Minibinder variants against a DUF7344 domain-containing protein from Halobacteriales

Target sequence: MVESNTRSPQDHPADSTRAPGDEVFSVLADRQRRQILRYLHGSDPPEGIESIADAIEDRHDAPPRRELRIALHHKHLPKLDAAGLVEYAAGDSRVVDADGIESVESHLDTAEDLGGF

Starting binder, 69 residues: SEERRRERIAYLKRLIRELKERILELTGDEGAREFVERLYEAVEERDDISEEKVEDAFSLFEAILAAAQ

This is the structural model for those sequences.
Amino acid sequence: MVESNTRSPQDHPADSTRAPGDEVFSVLADRQRRQILRYLHGSDPPEGIESIADAIEDRHDAPPRRELRIALHHKHLPKLDAAGLVEYAAGDSRVVDADGIESVESHLDTAEDLGGF
Amino acid sequence: SEERRRERIAYLKRLIRELKERILELTGDEGAREFVERLYEAVEERDDISEEKVEDAFSLFEAILAAAQ
């Protein structure tokens, strides 16, 4: 059995400060998800899905409100949760923690500075 | 000096191109690939990019590569 310096996944399964994985780039690649991250980073959770939708619906190329709500609940917030950037309580439709966004704050800043795409 | 700064910027842009190529070899995620390509284009097209901004871009490409491995 090979043992490395990497930490065992089971030590802290809920730890949102884990090293970024491949999913972080999938998360950062979407302009709408970057807008969601920026809003949540400046917010004070818990944040309901309607507050998040309010914050981003007037942004560039946002879908209609109903479609935005569906995408937030079924796609965006689960992806952010899976990447360890937020803790999304799907049963309550609320982000209950967003401290993990700090781990990509400089990356988010850099992407916005380079071009906002 | 001005010359030293320009040389460092040019050097970092070359390293960023190499990191981009390695990342594209490793990731199959279409969104991540498009993100990396657009980041590279933004860096390469900026003739007046500051040393600080190109260093920030380099750090971002390093993080992307680390996560793709």
């Amino acid at each position: 059995m090979v043992e490395s310096n990497t930490r065992s996944p089971q030590d802290h399964p809920a730890d949102s400060t884990r090293a970024p994985g491949d999913e972080v780039f999938s998360v950062l690649a979407d302009r709408q998800r970057r807008q969601i991250l920026r809003y949540l980073h400046g917010s004070d959770p818990p944040e309901g899905i309607e507050s998040i939708a309010d914050a981003i619906e007037d942004r560039h190329d946002a879908p209609p409100r109903r479609e935005l709500r569906i995408a937030l609940h079924h796609k965006h917030l689960p992806k952010l949760d899976a990447a360890g950037l937020v803790e999304y309580a799907a049963g309550d439709s609320r982000v209950v923690d967003a401290d993990g966004i700090e781990s990509v704050e400089s990356h988010l800043d850099t992407a916005e500075d380079l071009g906002g795409f | 000096s001005e010359e030293r700064r320009r040389e460092r910027i040019a050097y970092l842009k070359r390293l960023i191109r190499e990191l981009k190529e390695r990342i594209l070899e490793l990731t199959g995620d279409e969104g991540a690939r498009e993100f990396v390509e657009r980041l590279y284009e933004a860096v390469e097209e900026r003739d007046d990019i500051s040393e600080e901004k190109v260093e920030d871009a380099f750090s971002l490409f390093e993080a992307i590569l680390a996560a793709a491995q």

The site joined two mostly helical stretches of the target, P20 to R34 and H107 to F117. From binder helix 2, F35 lay against target L28, A29, A111 and F117, while helix 3 covered target F25, H107 and T110. All structures and binding changes here were computed, not measured. Mutations always refer to the binder, and each variant was compared with the incumbent, the best design up to then.

Introducing A57L and A67E, both in helix 3, was predicted to lower binding. L57 pressed on target T110 and L114, which alanine had only grazed. E67 hydrogen-bonded to the target's E23 backbone but left G21, and the binder shifted. A carboxylate beside target D22 and E23 may have been repelled.

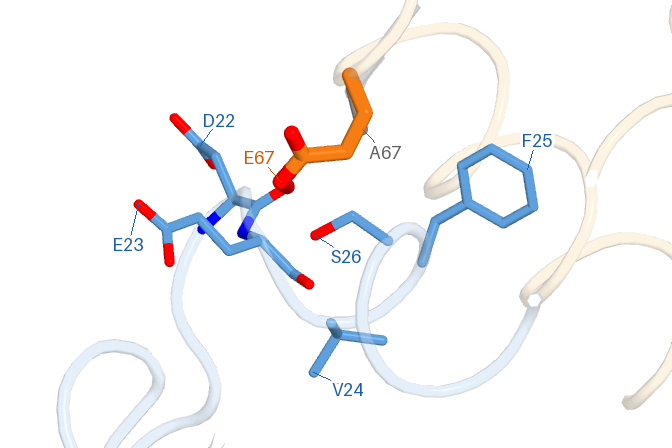
A67E near target D22, E23, V24, F25 and S26, with the old binder overlaid on the new pose, the old side chain gray, the new orange and the target blue. Each close-up shows one of several predicted models, with close polar atoms joined by dashes; only those that persist from model to model count as bonds in the text.

With A57L and A63G, modelled engagement was about preserved, and the incumbent stayed. L57 reached target L114, while G63, like the alanine before it, made only glancing contact. The binder shifted and its V43 lost target L114, so gains and losses may have cancelled.

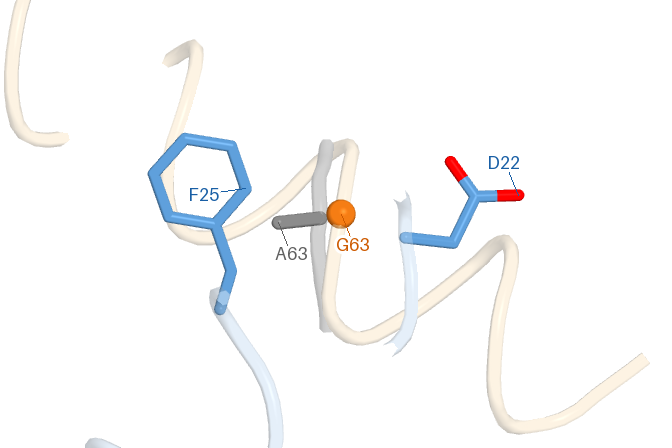
A63G near target D22 and F25, with the old binder overlaid on the new pose.

Taken together, A63D and I64M appeared to favor binding strongly in the model, and both were kept. D63 hydrogen-bonded to target H107, which alanine had scarcely reached, while M64 took over isoleucine's place on target F25. A carboxylate suits a histidine donor, though helix 2 also gained contacts and neither mutation was isolated.

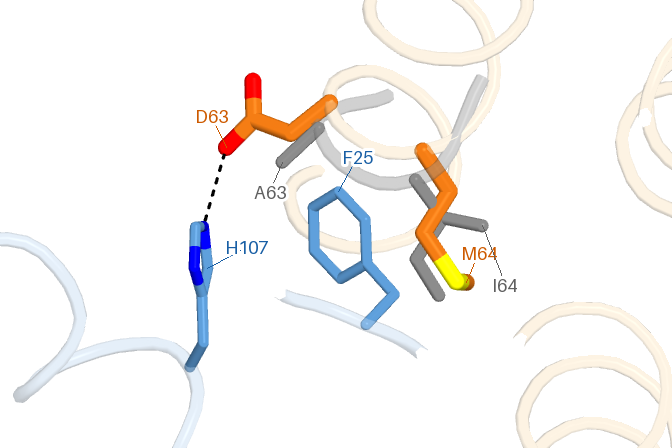
A63D and I64M with target F25 and H107.

Introducing R46L and M64F was predicted to lower binding sharply. In the binder's loop, R46 had hydrogen-bonded to the backbone of target D113 and L114, which a leucine side chain cannot do. F64 added target L28 but perhaps crowded its neighbors, since binder F35 and L60 came off target F25.

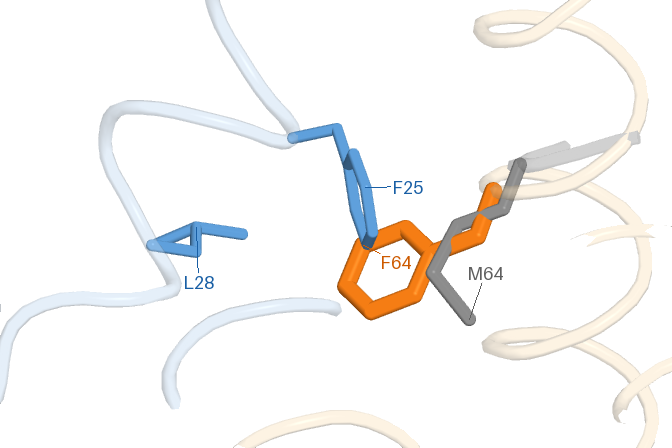
M64F with target F25 and L28.

When the binder took on R38E and L60F, its computed engagement was impaired. F60 kept leucine's partners, target F25, H107 and T110. In helix 2, R38 had lain against target F117, whereas E38 found no stable contact, making the shorter, acidic side chain the likelier cause.

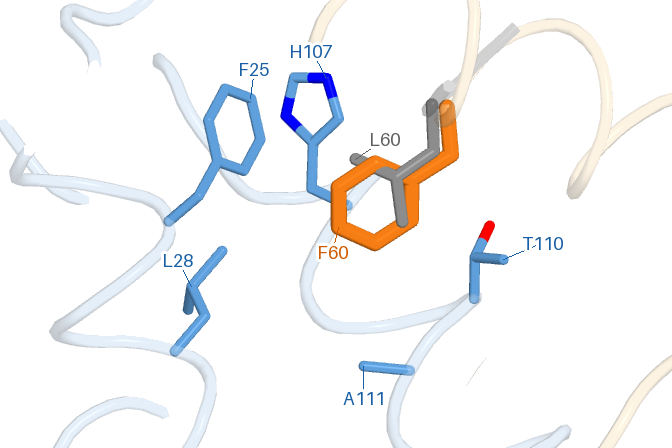
L60F with target F25, L28, H107, T110 and A111.

As a pair, the loop mutations T27V and D29E appeared to disfavor modelled binding. V27 lost threonine's faint contact with target D22. D29 had rested on that residue and hydrogen-bonded to target S26, but E29 only brushed them, perhaps because its extra methylene misplaced the carboxylate.

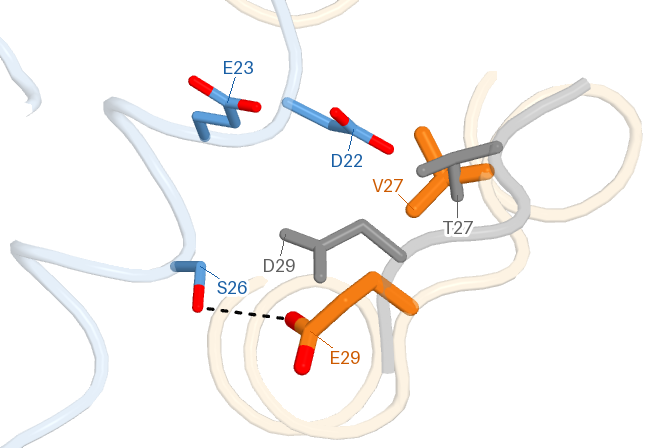
D29E and T27V with target D22, E23 and S26.

Introducing M64V, A67Q and A68H at the end of helix 3 lowered predicted binding greatly. V64 still met target F25, and H68, like alanine, stayed peripheral. Q67 lost alanine's close fit against target G21 and F25, suggesting little room there. Binder A42 and V43 also lost packing.

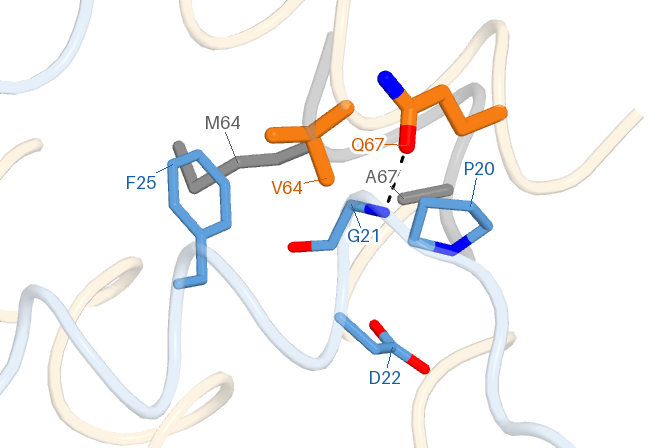
A67Q and M64V with target P20, G21, D22 and F25.

With R38K and D63H, engagement was expected to be impaired. K38 still lay on target F117, and H63 still hydrogen-bonded to target H107. The contacts did not explain the decline.

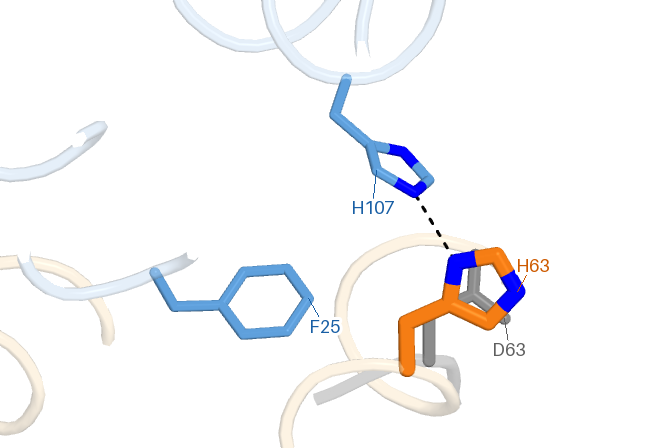
D63H with target F25 and H107.

Together, K53L and M64I appeared to favor binding in the model, and this variant became the incumbent. In helix 3, K53 had by now drifted to the edge of contact with target D113, whereas L53 packed against both D113 and L114, plausibly burying more nonpolar surface. I64 remained on target F25. Its return suggested that methionine had not been essential to the earlier gain.

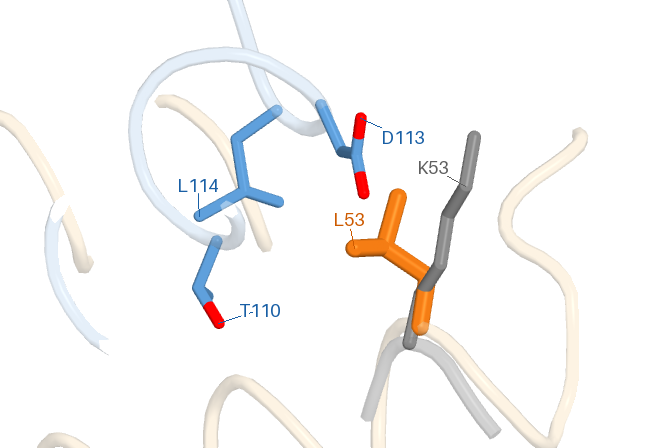
K53L with target T110, D113 and L114.

Introducing F35M and A67G was predicted to lower binding sharply. M35 kept target L28, A29 and F117 but lost F25 and A111, probably filling the hollow less well than a ring. G67 traded packing on target D22 and F25 for a backbone hydrogen bond to D22, and the binder moved.

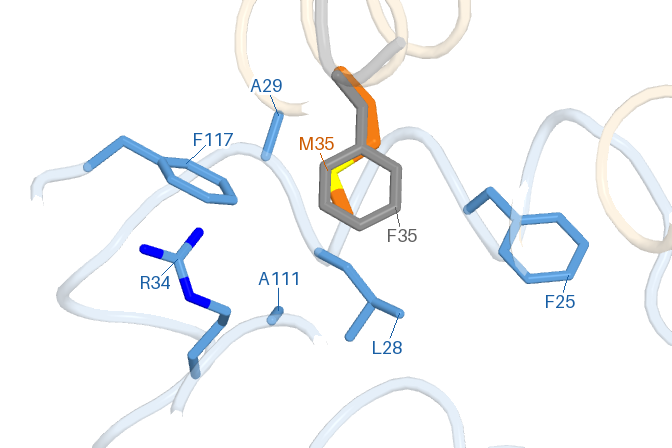
F35M with target F25, L28, A29, R34, A111 and F117.

When the binder took on G31D, A32V and L60F, its computed engagement was enhanced, and all three were carried forward. In helix 2, D31 hydrogen-bonded to target S26, which glycine had only skimmed. V32 packed on target F25 and S26, where alanine had met D22. F60 kept leucine's partners, although binder F35 lost target F25 and A111. Since L60F had also been in a losing variant, the new helix 2 contacts seemed the likelier benefit.

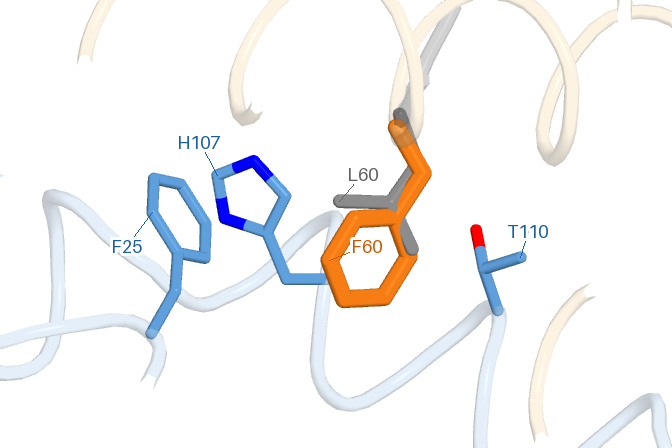
L60F with target F25, H107 and T110.

Taken together, A57Y, F60L and I64F appeared to disfavor modelled binding strongly. Binder F60 and I64 had both covered target F25, and A57 had sat just by T110. The variant could not be placed reliably, so its contacts were unknown. Leucine had served at 60 before, which pointed tentatively to the added bulk at 57 or 64.

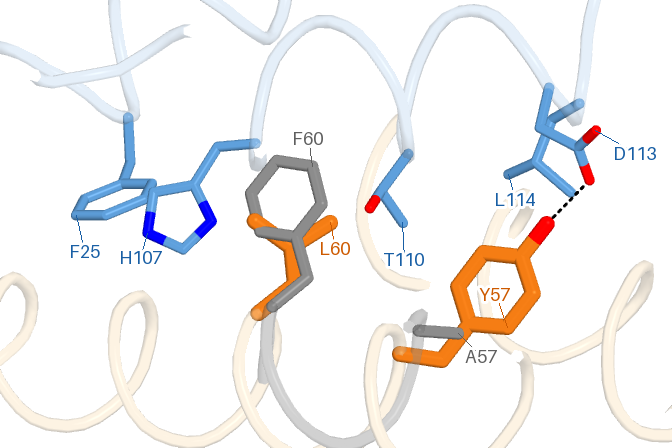
F60L and A57Y with target F25, H107, T110, D113 and L114.

Introducing V32A and F35V lowered predicted binding greatly. A32 gave up valine's packing on target F25 and S26, V35 no longer reached target L28, and binder D31 lost its hydrogen bond. Shrinking both side chains probably left this hydrophobic patch underfilled.

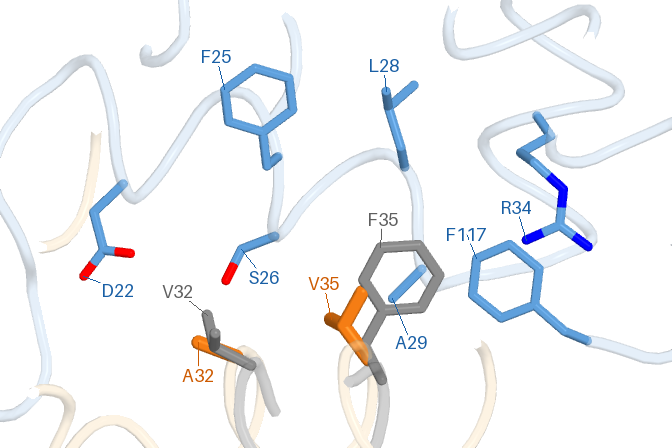
F35V and V32A with target D22, F25, S26, L28, A29, R34 and F117.

With F35S and R38K, computed engagement was severely impaired. S35 hydrogen-bonded to the target's S26 backbone but abandoned L28, A29 and F117. K38 lost arginine's bond to the target's A29 backbone and most of its contact with F117. Binder D31 and V32 slipped too. A small polar residue seemed a poor substitute for the ring.

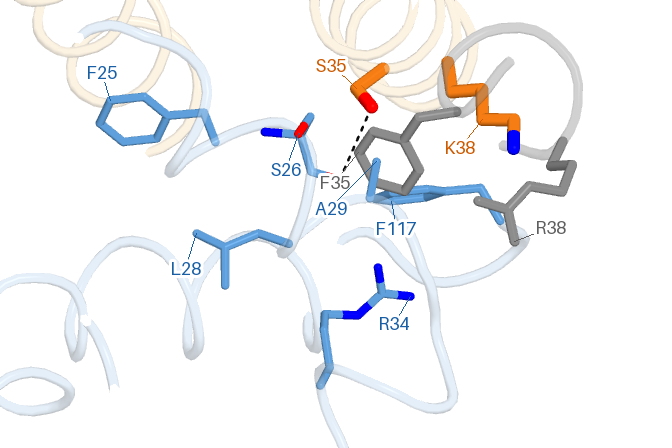
F35S and R38K with target F25, S26, L28, A29, R34 and F117.

As a pair, D31S and L39E appeared to disfavor binding strongly in the model. S31 kept the hydrogen bond to target S26, with less packing. In helix 2, E39 lost leucine's contact with target F117, and binder F35 and R38 also left that ring as the binder shifted. Charge on a hydrophobic face was a plausible cause.

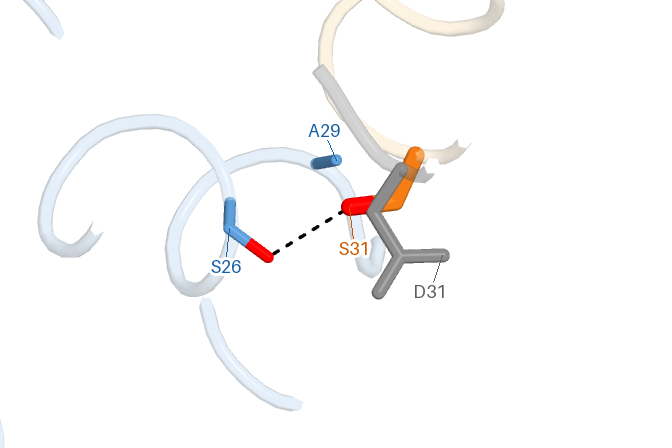
D31S with target S26 and A29.

Introducing D31Y and D63R was predicted to lower binding sharply. The aspartates had hydrogen-bonded to target S26 and H107, respectively. Both replacements made only light contact and the binder was displaced, suggesting that these positions needed compact hydrogen-bond acceptors.

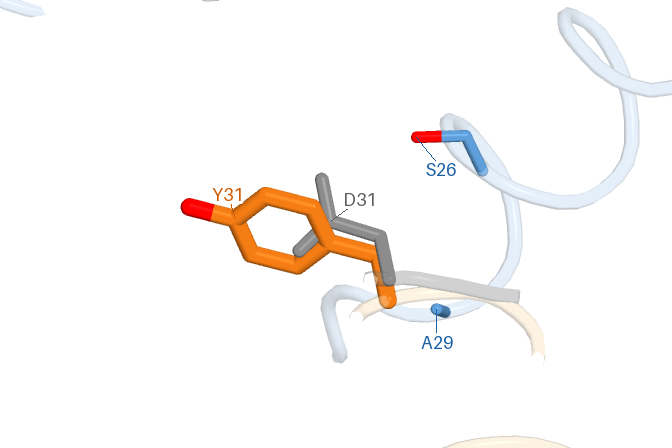
D31Y with target S26 and A29.

When the binder took on T27S and D56R, its modelled engagement was roughly preserved, and neither was kept. S27, like threonine, just grazed target D22. In helix 3, D56 had simply rested on target T110. R56 added hydrogen bonds to T110 and the target's D109 backbone, plus a salt bridge to D113. Such exposed polar contacts may barely repay the cost of shedding water.

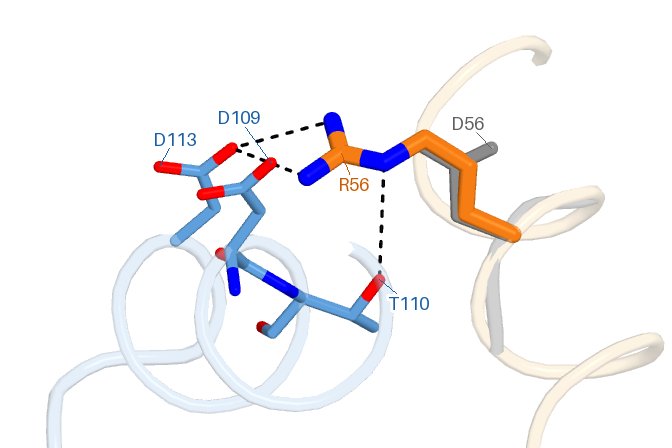
D56R with target D109, T110 and D113.

Taken together, A42L and L53Y appeared to disfavor computed binding strongly. L42 stayed on target F117, as alanine had. Y53 hydrogen-bonded to the target's L114 backbone but left D113. Binder V43 lost target L114 and D31 lost S26, so the extra bulk may have disturbed the fit along helix 2.

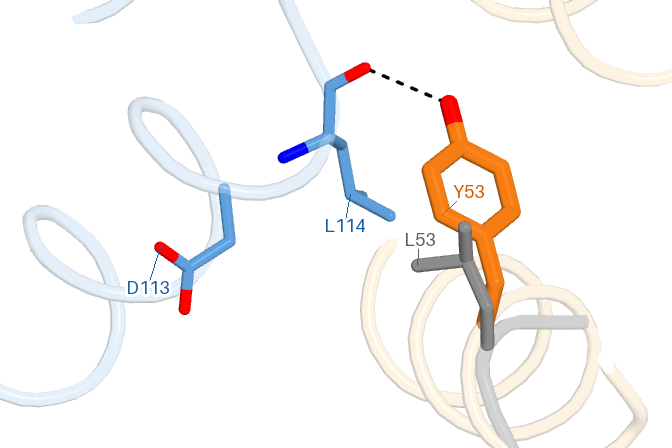
L53Y near target D113 and L114, with the old binder overlaid on the new pose.

The best design overall carried G31D, A32V, K53L, L60F and A63D. It was predicted to bind far better than the start, with a confidently modelled interface.

Final binder: SEERRRERIAYLKRLIRELKERILELTGDEDVREFVERLYEAVEERDDISEELVEDAFSFFEDILAAAQ

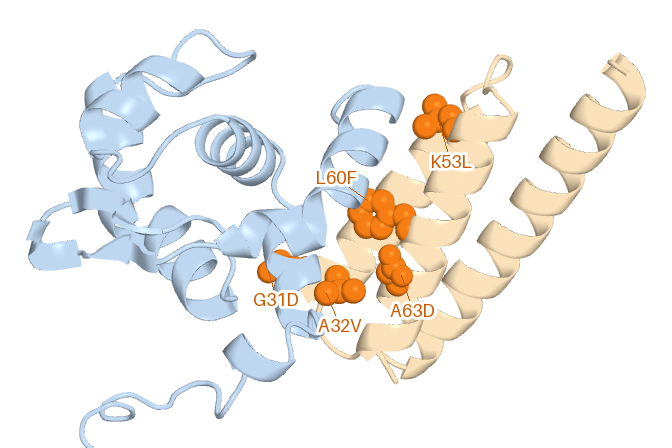
The final complex, with the target pale blue, the binder pale orange and side chains changed from the start as orange spheres.

Because mutations came in groups, preferences at single positions remained inferences. The predictions favored a closely fitted hydrophobic core: binder F35 against target L28, A29 and F117; binder V32, F60 and I64 around target F25; binder L39 and A42 on target F117; and binder V43 and L53 on target L114. Around it they favored aspartates at binder 31 and 63, facing target S26 and H107, arginines at binder 38 and 46 to reach the target backbone, and alanine at binder 67.

They disfavored variants that replaced the ring at binder 35, put acids at 38, 39 or 67, or added bulky aromatics at 31, 53, 57 or 64. Extra polar contacts at the rim brought no clear predicted gain, and new hydrogen bonds did not rescue variants that had lost core packing.